The target is a RES domain-containing protein from unclassified Alcaligenaceae, or possibly one domain of it, with this sequence: MSELTFPAGSLVYHGTDRAEADEVSVTGRHAFWLATTHELAQNQALRNRSGAPRVFVYRLTRDLTLPAVRTPADVQALLKKYELRVTEDELLQASAIAANLPGWAYPDSNPLGVFLKLFDTRMLEYVETQPVDRASVLGSTA

Its site combines aromatic side chains on strands with surrounding helices and loops that carry both hydrophobic and charged groups. The starting design is an 82-residue minibinder: MSEEEREKELIRRLVKRGLEEEELDLSEEEIDRIVEAIVELKRNGATLESVRRALKKKGIENNLYIVPVLMDIIFIIIALLS

Backbone model:
């Protein structure tokens, strides 16, 4: 299984439409999703017709090296290697943090960028909130 | 109950759990389509591309916007059952 390294100082983007989302706190979700480009995060922010779509911008405070997941076999290998727990009641995040697995990346299926699934967000420093560019998104669906 | 039917029921429960964790509100019909897609992908092999195609073929409305989260759920389920 290959790995991807994202250098310290790199920007990553979180797209959300939740009005209560807070740029300082990572919510109690089982994972925190980031994109390597604003455009990809902006598409995530527009997943619902209503809501408060916006993109939070973060900077990495250290190098971030993640396994690259391309198939379910890659996930299976991670589940076994790190003894990750996934059941109807058990969250991946707790076992991943205990095993020092910060997350993994989905690099290959989207031309707009790479998705990052993070369990550990302590390397994220908030930079700013960017507006969602509806014109760019609507133009691409014509 | 056949072993295939038991597997589908387990897949359905895991899909619903994953959707709850990611706060995705899909209809029971959309969930059924995802379960069928998982069965086909498990048989035929799943990649990032084939998952995207399967979800599009099943008419999941916001494929471009929610595909990474659904793909993650699908990959995890197939990894567990393989």
């Amino acid at each position: 299984m290959s790995e991807l390294t994202f250098p310290a100082g790199s920007l990553v983007y979180h797209g959300t439409d939740r009005a209560e989302a807070d740029e300082v706190s990572v919510t109690g979700r089982h994972a925190f999703w980031l994109a390597t480009t604003h455009e990809l995060a902006q598409n995530q922010a527009l997943r619902n017709r209503s809501g408060a779509p916006r993109v939070f911008v973060y900077r990495l405070t250290r190098d971030l090296t993640l396994p690259a997941v391309r198939t379910p076999a890659d996930v299976q290998a991670l589940l076994k290697k790190y003894e990750l727990r996934v059941t109807e009641d058990e969250l991946l995040q707790a076992s991943a943090i205990a095993a020092n697995l910060p997350g993994w990346a989905y690099p290959d299926s989207n031309p707009l960028g790479v998705f990052l699934k993070l369990f550990d967000t302590r390397m994220l420093e908030y930079v700013e909130t960017q507006p969602v560019d509806r014109a760019s998104v609507l133009g691409s669906t014509a | 109950m056949s072993e295939e039917e038991r597997e589908k029921e387990l897949i359905r429960r895991l899909v619903k759990r994953g959707l709850e964790e990611e706060e995705l509100d899909l209809s029971e019909e959309e969930i059924d389509r995802i379960v069928e897609a998982i069965v086909e992908l498990k048989r035929n092999g799943a990649t990032l591309e084939s998952v995207r195609r399967a979800l599009k073929k099943k008419g999941i409305e916001n494929n471009l916007y929610i595909v990474p989260v659904l793909m993650d759920i699908i990959f995890i389920i197939i990894a567990l059952l393989s």

All structures and binding effects described here are predicted, not measured.

The binder's fourth helix supplies much of the interface. Its F75 lies against target V69, R70, T71, P72, V75 and Y106, while its D72 hydrogen-bonds to target Y106 and forms a salt bridge with target K117. Each design is compared with its parent, the best design so far.

The first design combines V69→M, M71→V, F75→Q and L80→Y in helix 4, and the predicted effect on binding is strongly detrimental. Of the ring's former partners, glutamine keeps only target P72 and V75, and the new valine loses target Y106. Lost hydrophobic packing probably outweighs the methionine's added reach to target Q44 and R47, though no change is isolated.

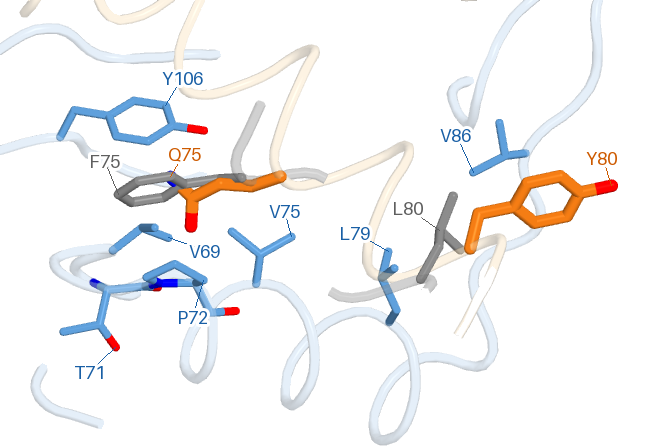
F75→Q and L80→Y near target P72, V86 and Y106, with old side chains gray, new ones orange and target residues blue. Throughout, dashed lines are the polar contacts of just the one model drawn; the discussion ignores those that don't recur across predictions.

With F75→H alone, the binder is expected to bind less strongly. Histidine retains target T71 and P72 but gives up V69, R70, V75 and Y106. A smaller, more polar ring seems a poorer match for this patch.

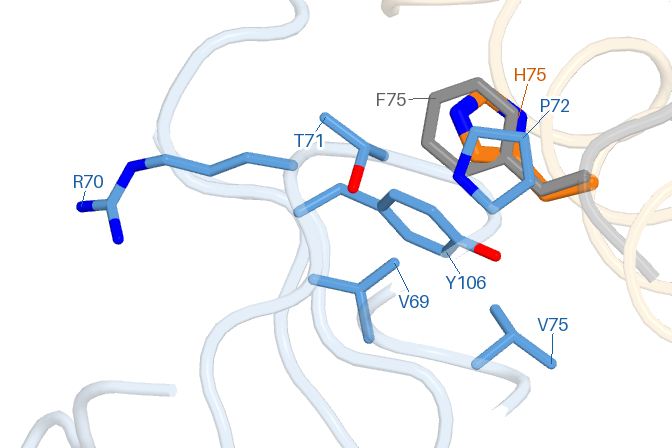
F75→H beside target T71, P72 and Y106.

Y65→F, early in helix 4, improves predicted affinity. Tyrosine rests against target N43, whereas phenylalanine meets target W33, Q44, R47 and F115. Removing the hydroxyl may let the ring settle among these aromatic neighbors. This design becomes the parent.

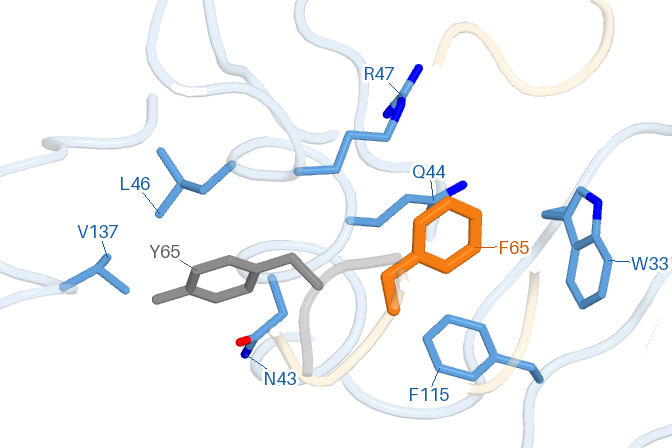
Y65→F with target W33, N43, R47 and F115.

Modelling L24→N and D25→Q in the loop after helix 1, together with D72→N and F75→R, suggests much poorer binding. The loop loosens on target R47 but adds packing against target N48. Binder N72 keeps the hydrogen bond to target Y106 but, being uncharged, loses the salt bridge to K117. Arginine abandons target V69, V75 and Y106. Either loss in helix 4 could contribute.

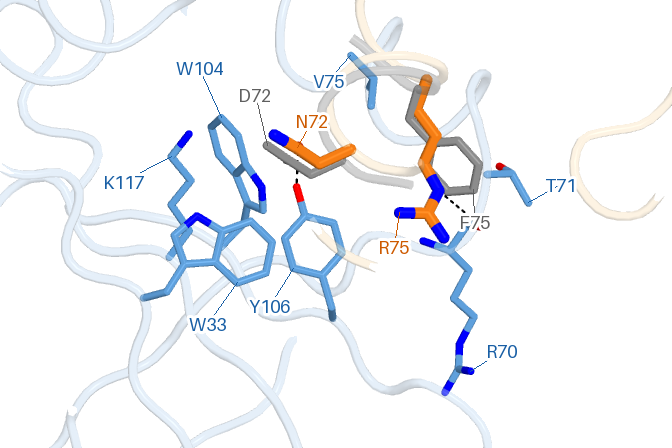
F75→R and D72→N near target R70, Y106 and K117.

The computed effect of L64→P, at the start of helix 4, is detrimental. Leucine touches target L40, N43 and L112, while proline makes no lasting contact. Proline also restricts the backbone, so the missing contacts need not be the cause.

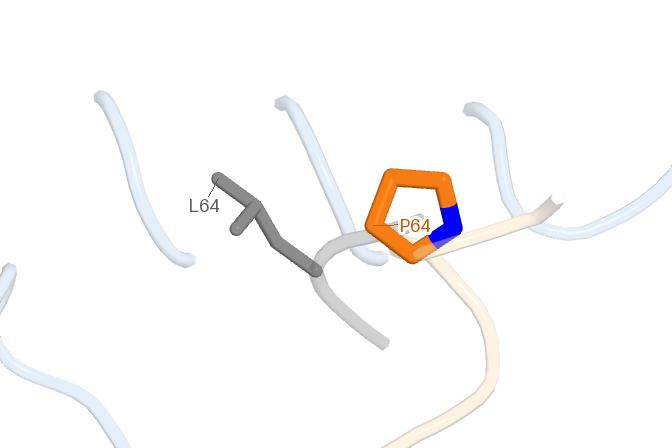
L64→P, with the old binder superimposed on the new pose and no target residue near enough to draw.

If the binder carries A46→S, in the loop before helix 3, it is predicted to bind far less strongly. Alanine sits against target P72, which serine only grazes, and binder A79 loses its backbone hydrogen bond to target Q76. A hydroxyl may be poorly accommodated beside the nonpolar proline ring.

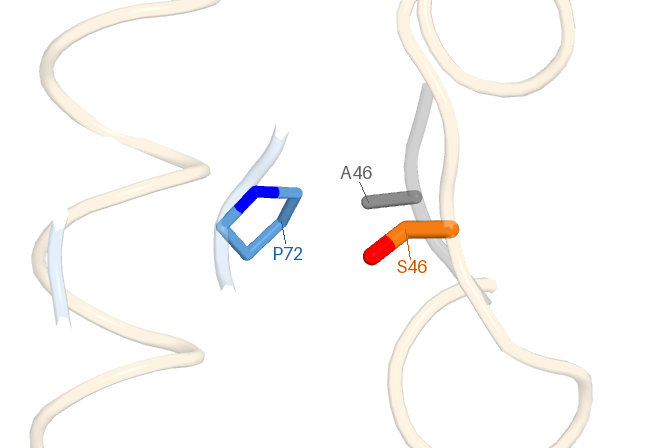
A46→S beside target P72.

L48→M, in helix 3, roughly retains the parent's predicted affinity. Methionine keeps target D108 and S109 and adds R70 and Y106. The wider contact brings no evident benefit, and leucine stays.

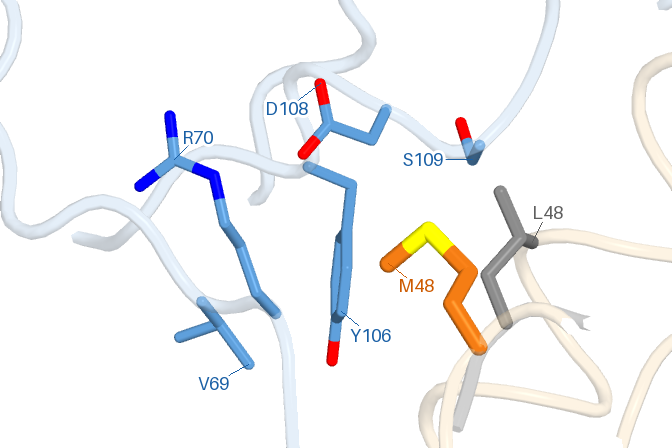
L48→M among target R70, Y106, D108 and S109.

Modelling L64→T suggests essentially unchanged binding, and the parent stands. Threonine loses target L40, N43 and L112 just as proline does. Those contacts therefore appear dispensable, and their loss does not explain the earlier penalty.

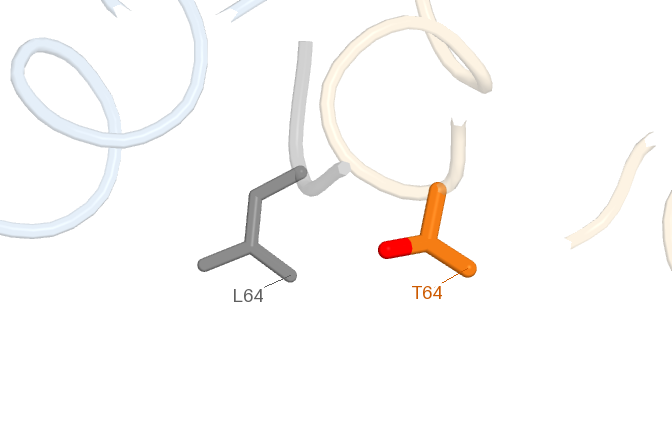
L64→T, with the old binder overlaid on the new pose and no target residue within drawing range.

The predicted effect of E22→I in helix 1, combined with L24→I, L64→F and F75→T, is strongly detrimental. Binder I22 cannot make glutamate's hydrogen bond to target W33, I24 still touches target R47, and F64 merely brushes target N110. Threonine holds only target P72 and V75. Losing the large ring is again a plausible cause, though the changes are not separated.

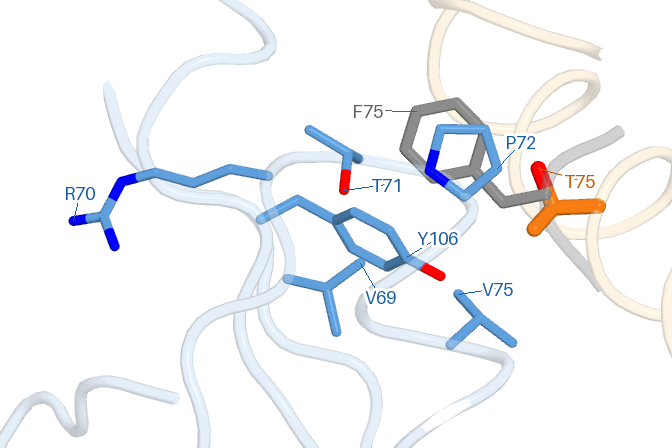
F75→T near target P72, V75 and Y106.

Given F65→K, the binder is expected to bind about as strongly. Lysine leaves target W33 and F115, lies against N43 and hydrogen-bonds through its own backbone to Q44. An aromatic ring is apparently not the only workable choice here, although phenylalanine is kept.

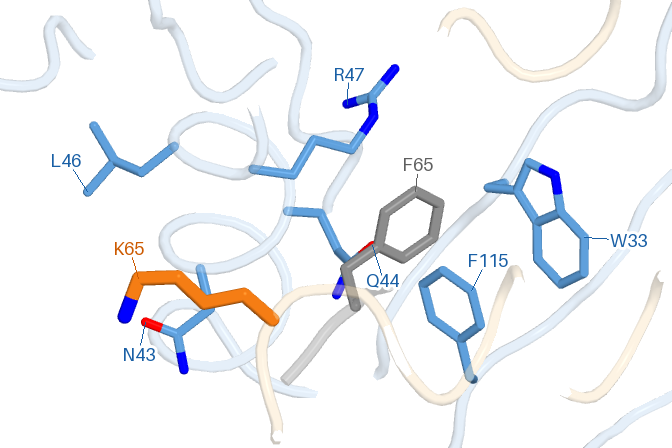
F65→K with target W33, N43, Q44 and F115.

With P68→A, within helix 4, computed affinity improves over the parent. Alanine keeps target F115 and drops S109, while binder N63 gains contact with target R47. These small shifts hardly explain the gain; restoring a backbone amide hydrogen may instead steady the helix. The change is carried forward.

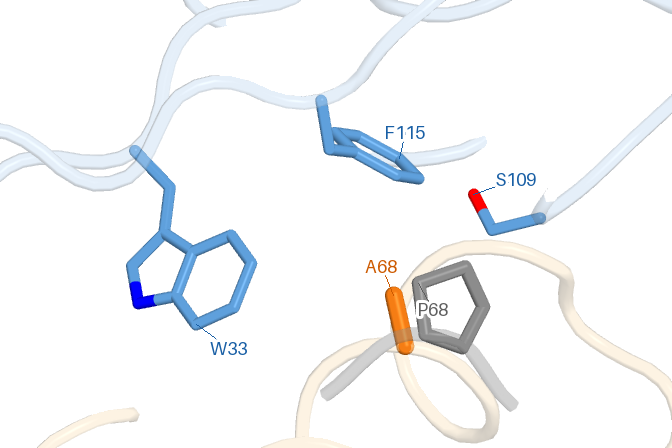
P68→A near target W33, S109 and F115.

Modelling R17→Q, in helix 1, suggests little change in binding. Glutamine loses arginine's hydrogen bond to the target D89 backbone and its packing with D89 and L91. The salt bridge from binder R13 to target E88 also disappears, so this edge seems to contribute little. The parent is retained.

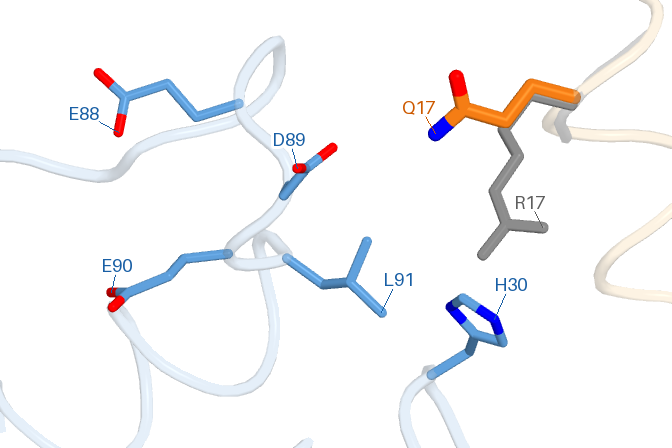
R17→Q beside target E88, D89 and L91.

The predicted effect of M71→F is about neutral. Phenylalanine rests against target S109, which methionine scarcely reaches in this parent. A large ring probably gains little from a small polar partner, and it is not adopted.

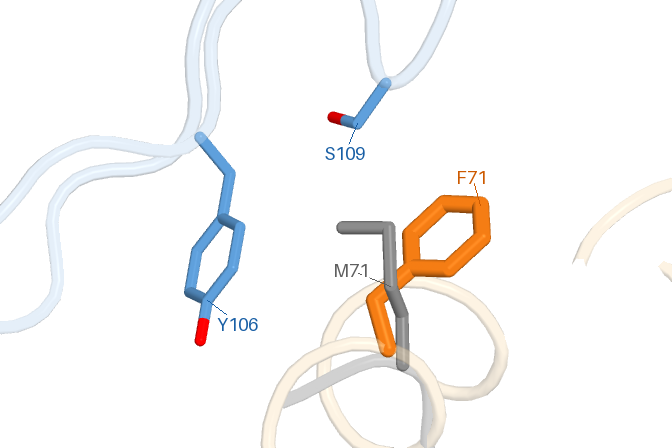
M71→F near target Y106 and S109.

With I76→L, also in helix 4, the binder is expected to bind about as well as before. The side chain keeps target V86 and trades L92 for L79, apparently an even exchange of hydrophobic partners. Isoleucine remains.

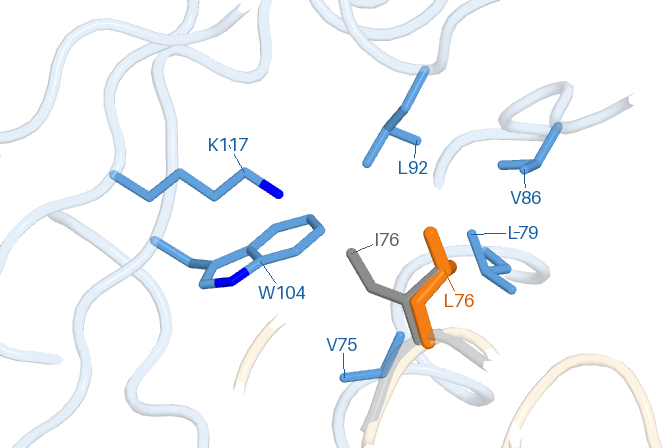
I76→L among target L79, V86 and L92.

Combining R17→N, L24→N, D25→K and A46→S diminishes predicted affinity. Binder N24 and K25 make hydrogen bonds to target R47 and N48, respectively, but N17 loses target D89 and L91, and serine again only skims target P72. Its earlier result makes serine the leading suspect, although the penalty here is smaller.

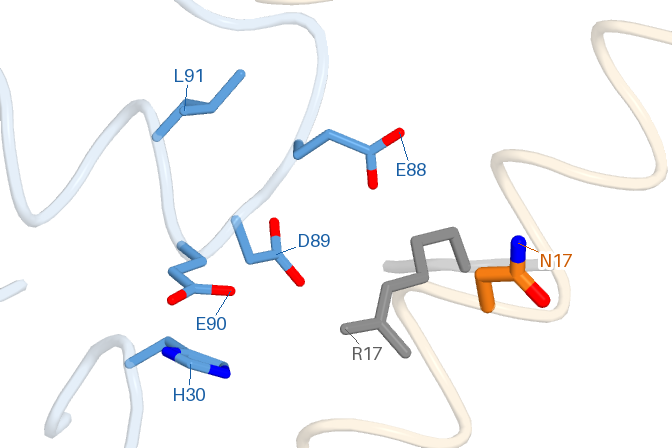
R17→N beside target E88, D89 and L91.

Modelling F65→D suggests much poorer binding. Aspartate hydrogen-bonds to target N43 but gives up W33, Q44, R47 and F115, and neighboring binder N63 and L64 lose their hold on target N43. Since lysine is tolerated, the trouble may be aspartate's short reach or negative charge rather than polarity itself.

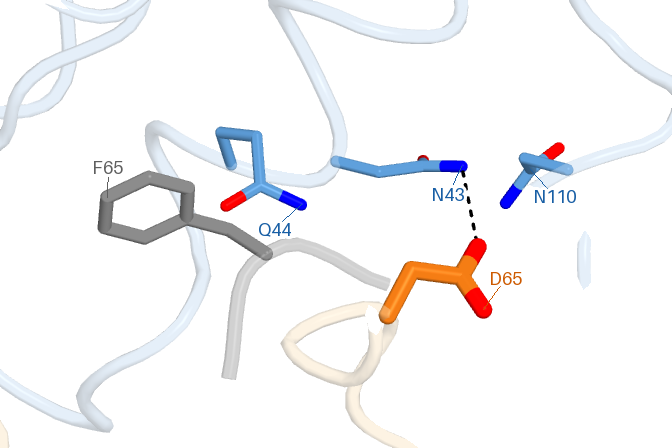
F65→D near target N43, Q44 and N110, with the old binder superimposed on the new pose.

The computed effect of L26→F, L48→H, L64→P and M71→I together is favorable. Histidine keeps leucine's contacts with target R70 and D108, adds Y106 and S109, and hydrogen-bonds to the backbone of target V69 and S109. Isoleucine reaches target Y106, proline retains only target N43, and binder loop position 26 has no persistent contact before or after. The new hydrogen bonds are an attractive explanation, but no single change can take the credit. All four are kept, including a proline that is unfavorable alone in an earlier parent.

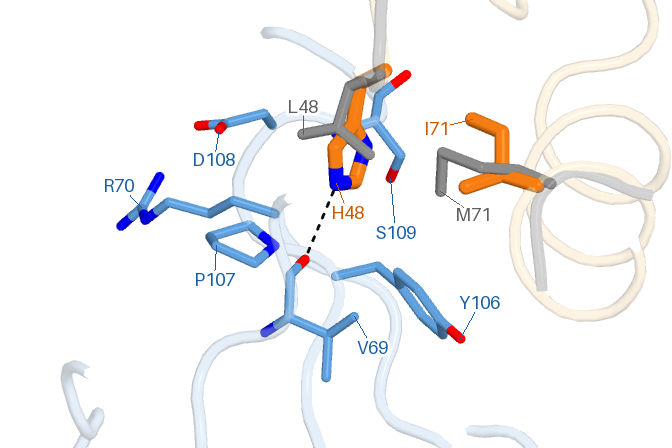
L48→H and M71→I with target V69, Y106, D108 and S109.

This last design is the best overall and is predicted to bind far better than the start. It carries L26→F, L48→H, L64→P, Y65→F, P68→A and M71→I: MSEEEREKELIRRLVKRGLEEEELDFSEEEIDRIVEAIVELKRNGATHESVRRALKKKGIENNPFIVAVLIDIIFIIIALLS

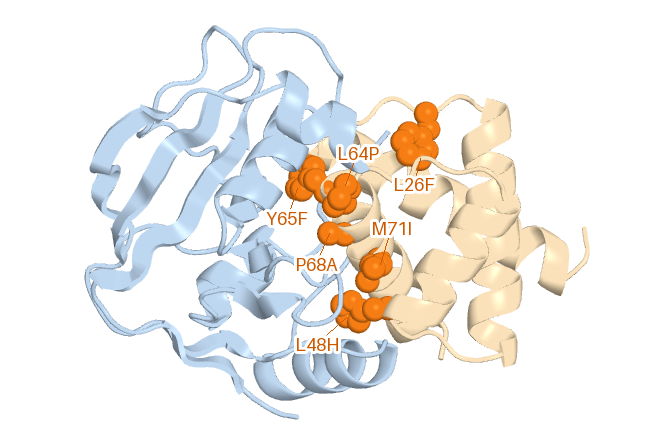
The final complex, with the target pale blue, the binder pale orange and side chains that differ from the start as orange spheres.

The predictions favor an interface built on binder helix 4. Around target P72, they favor phenylalanine at binder position 75 and a small nonpolar alanine at 46. Near target F115, they favor alanine over proline at binder position 68 and phenylalanine at 65, where lysine is also tolerated. Aspartate at 72, paired with target K117, hydrogen-bonding histidine at 48 and isoleucine at 71 also appear suitable, though the evidence comes from combined changes. Binder positions 17, 64 and 76 allow some variation. The changes to avoid are polar replacements at 75, serine at 46 and aspartate at 65.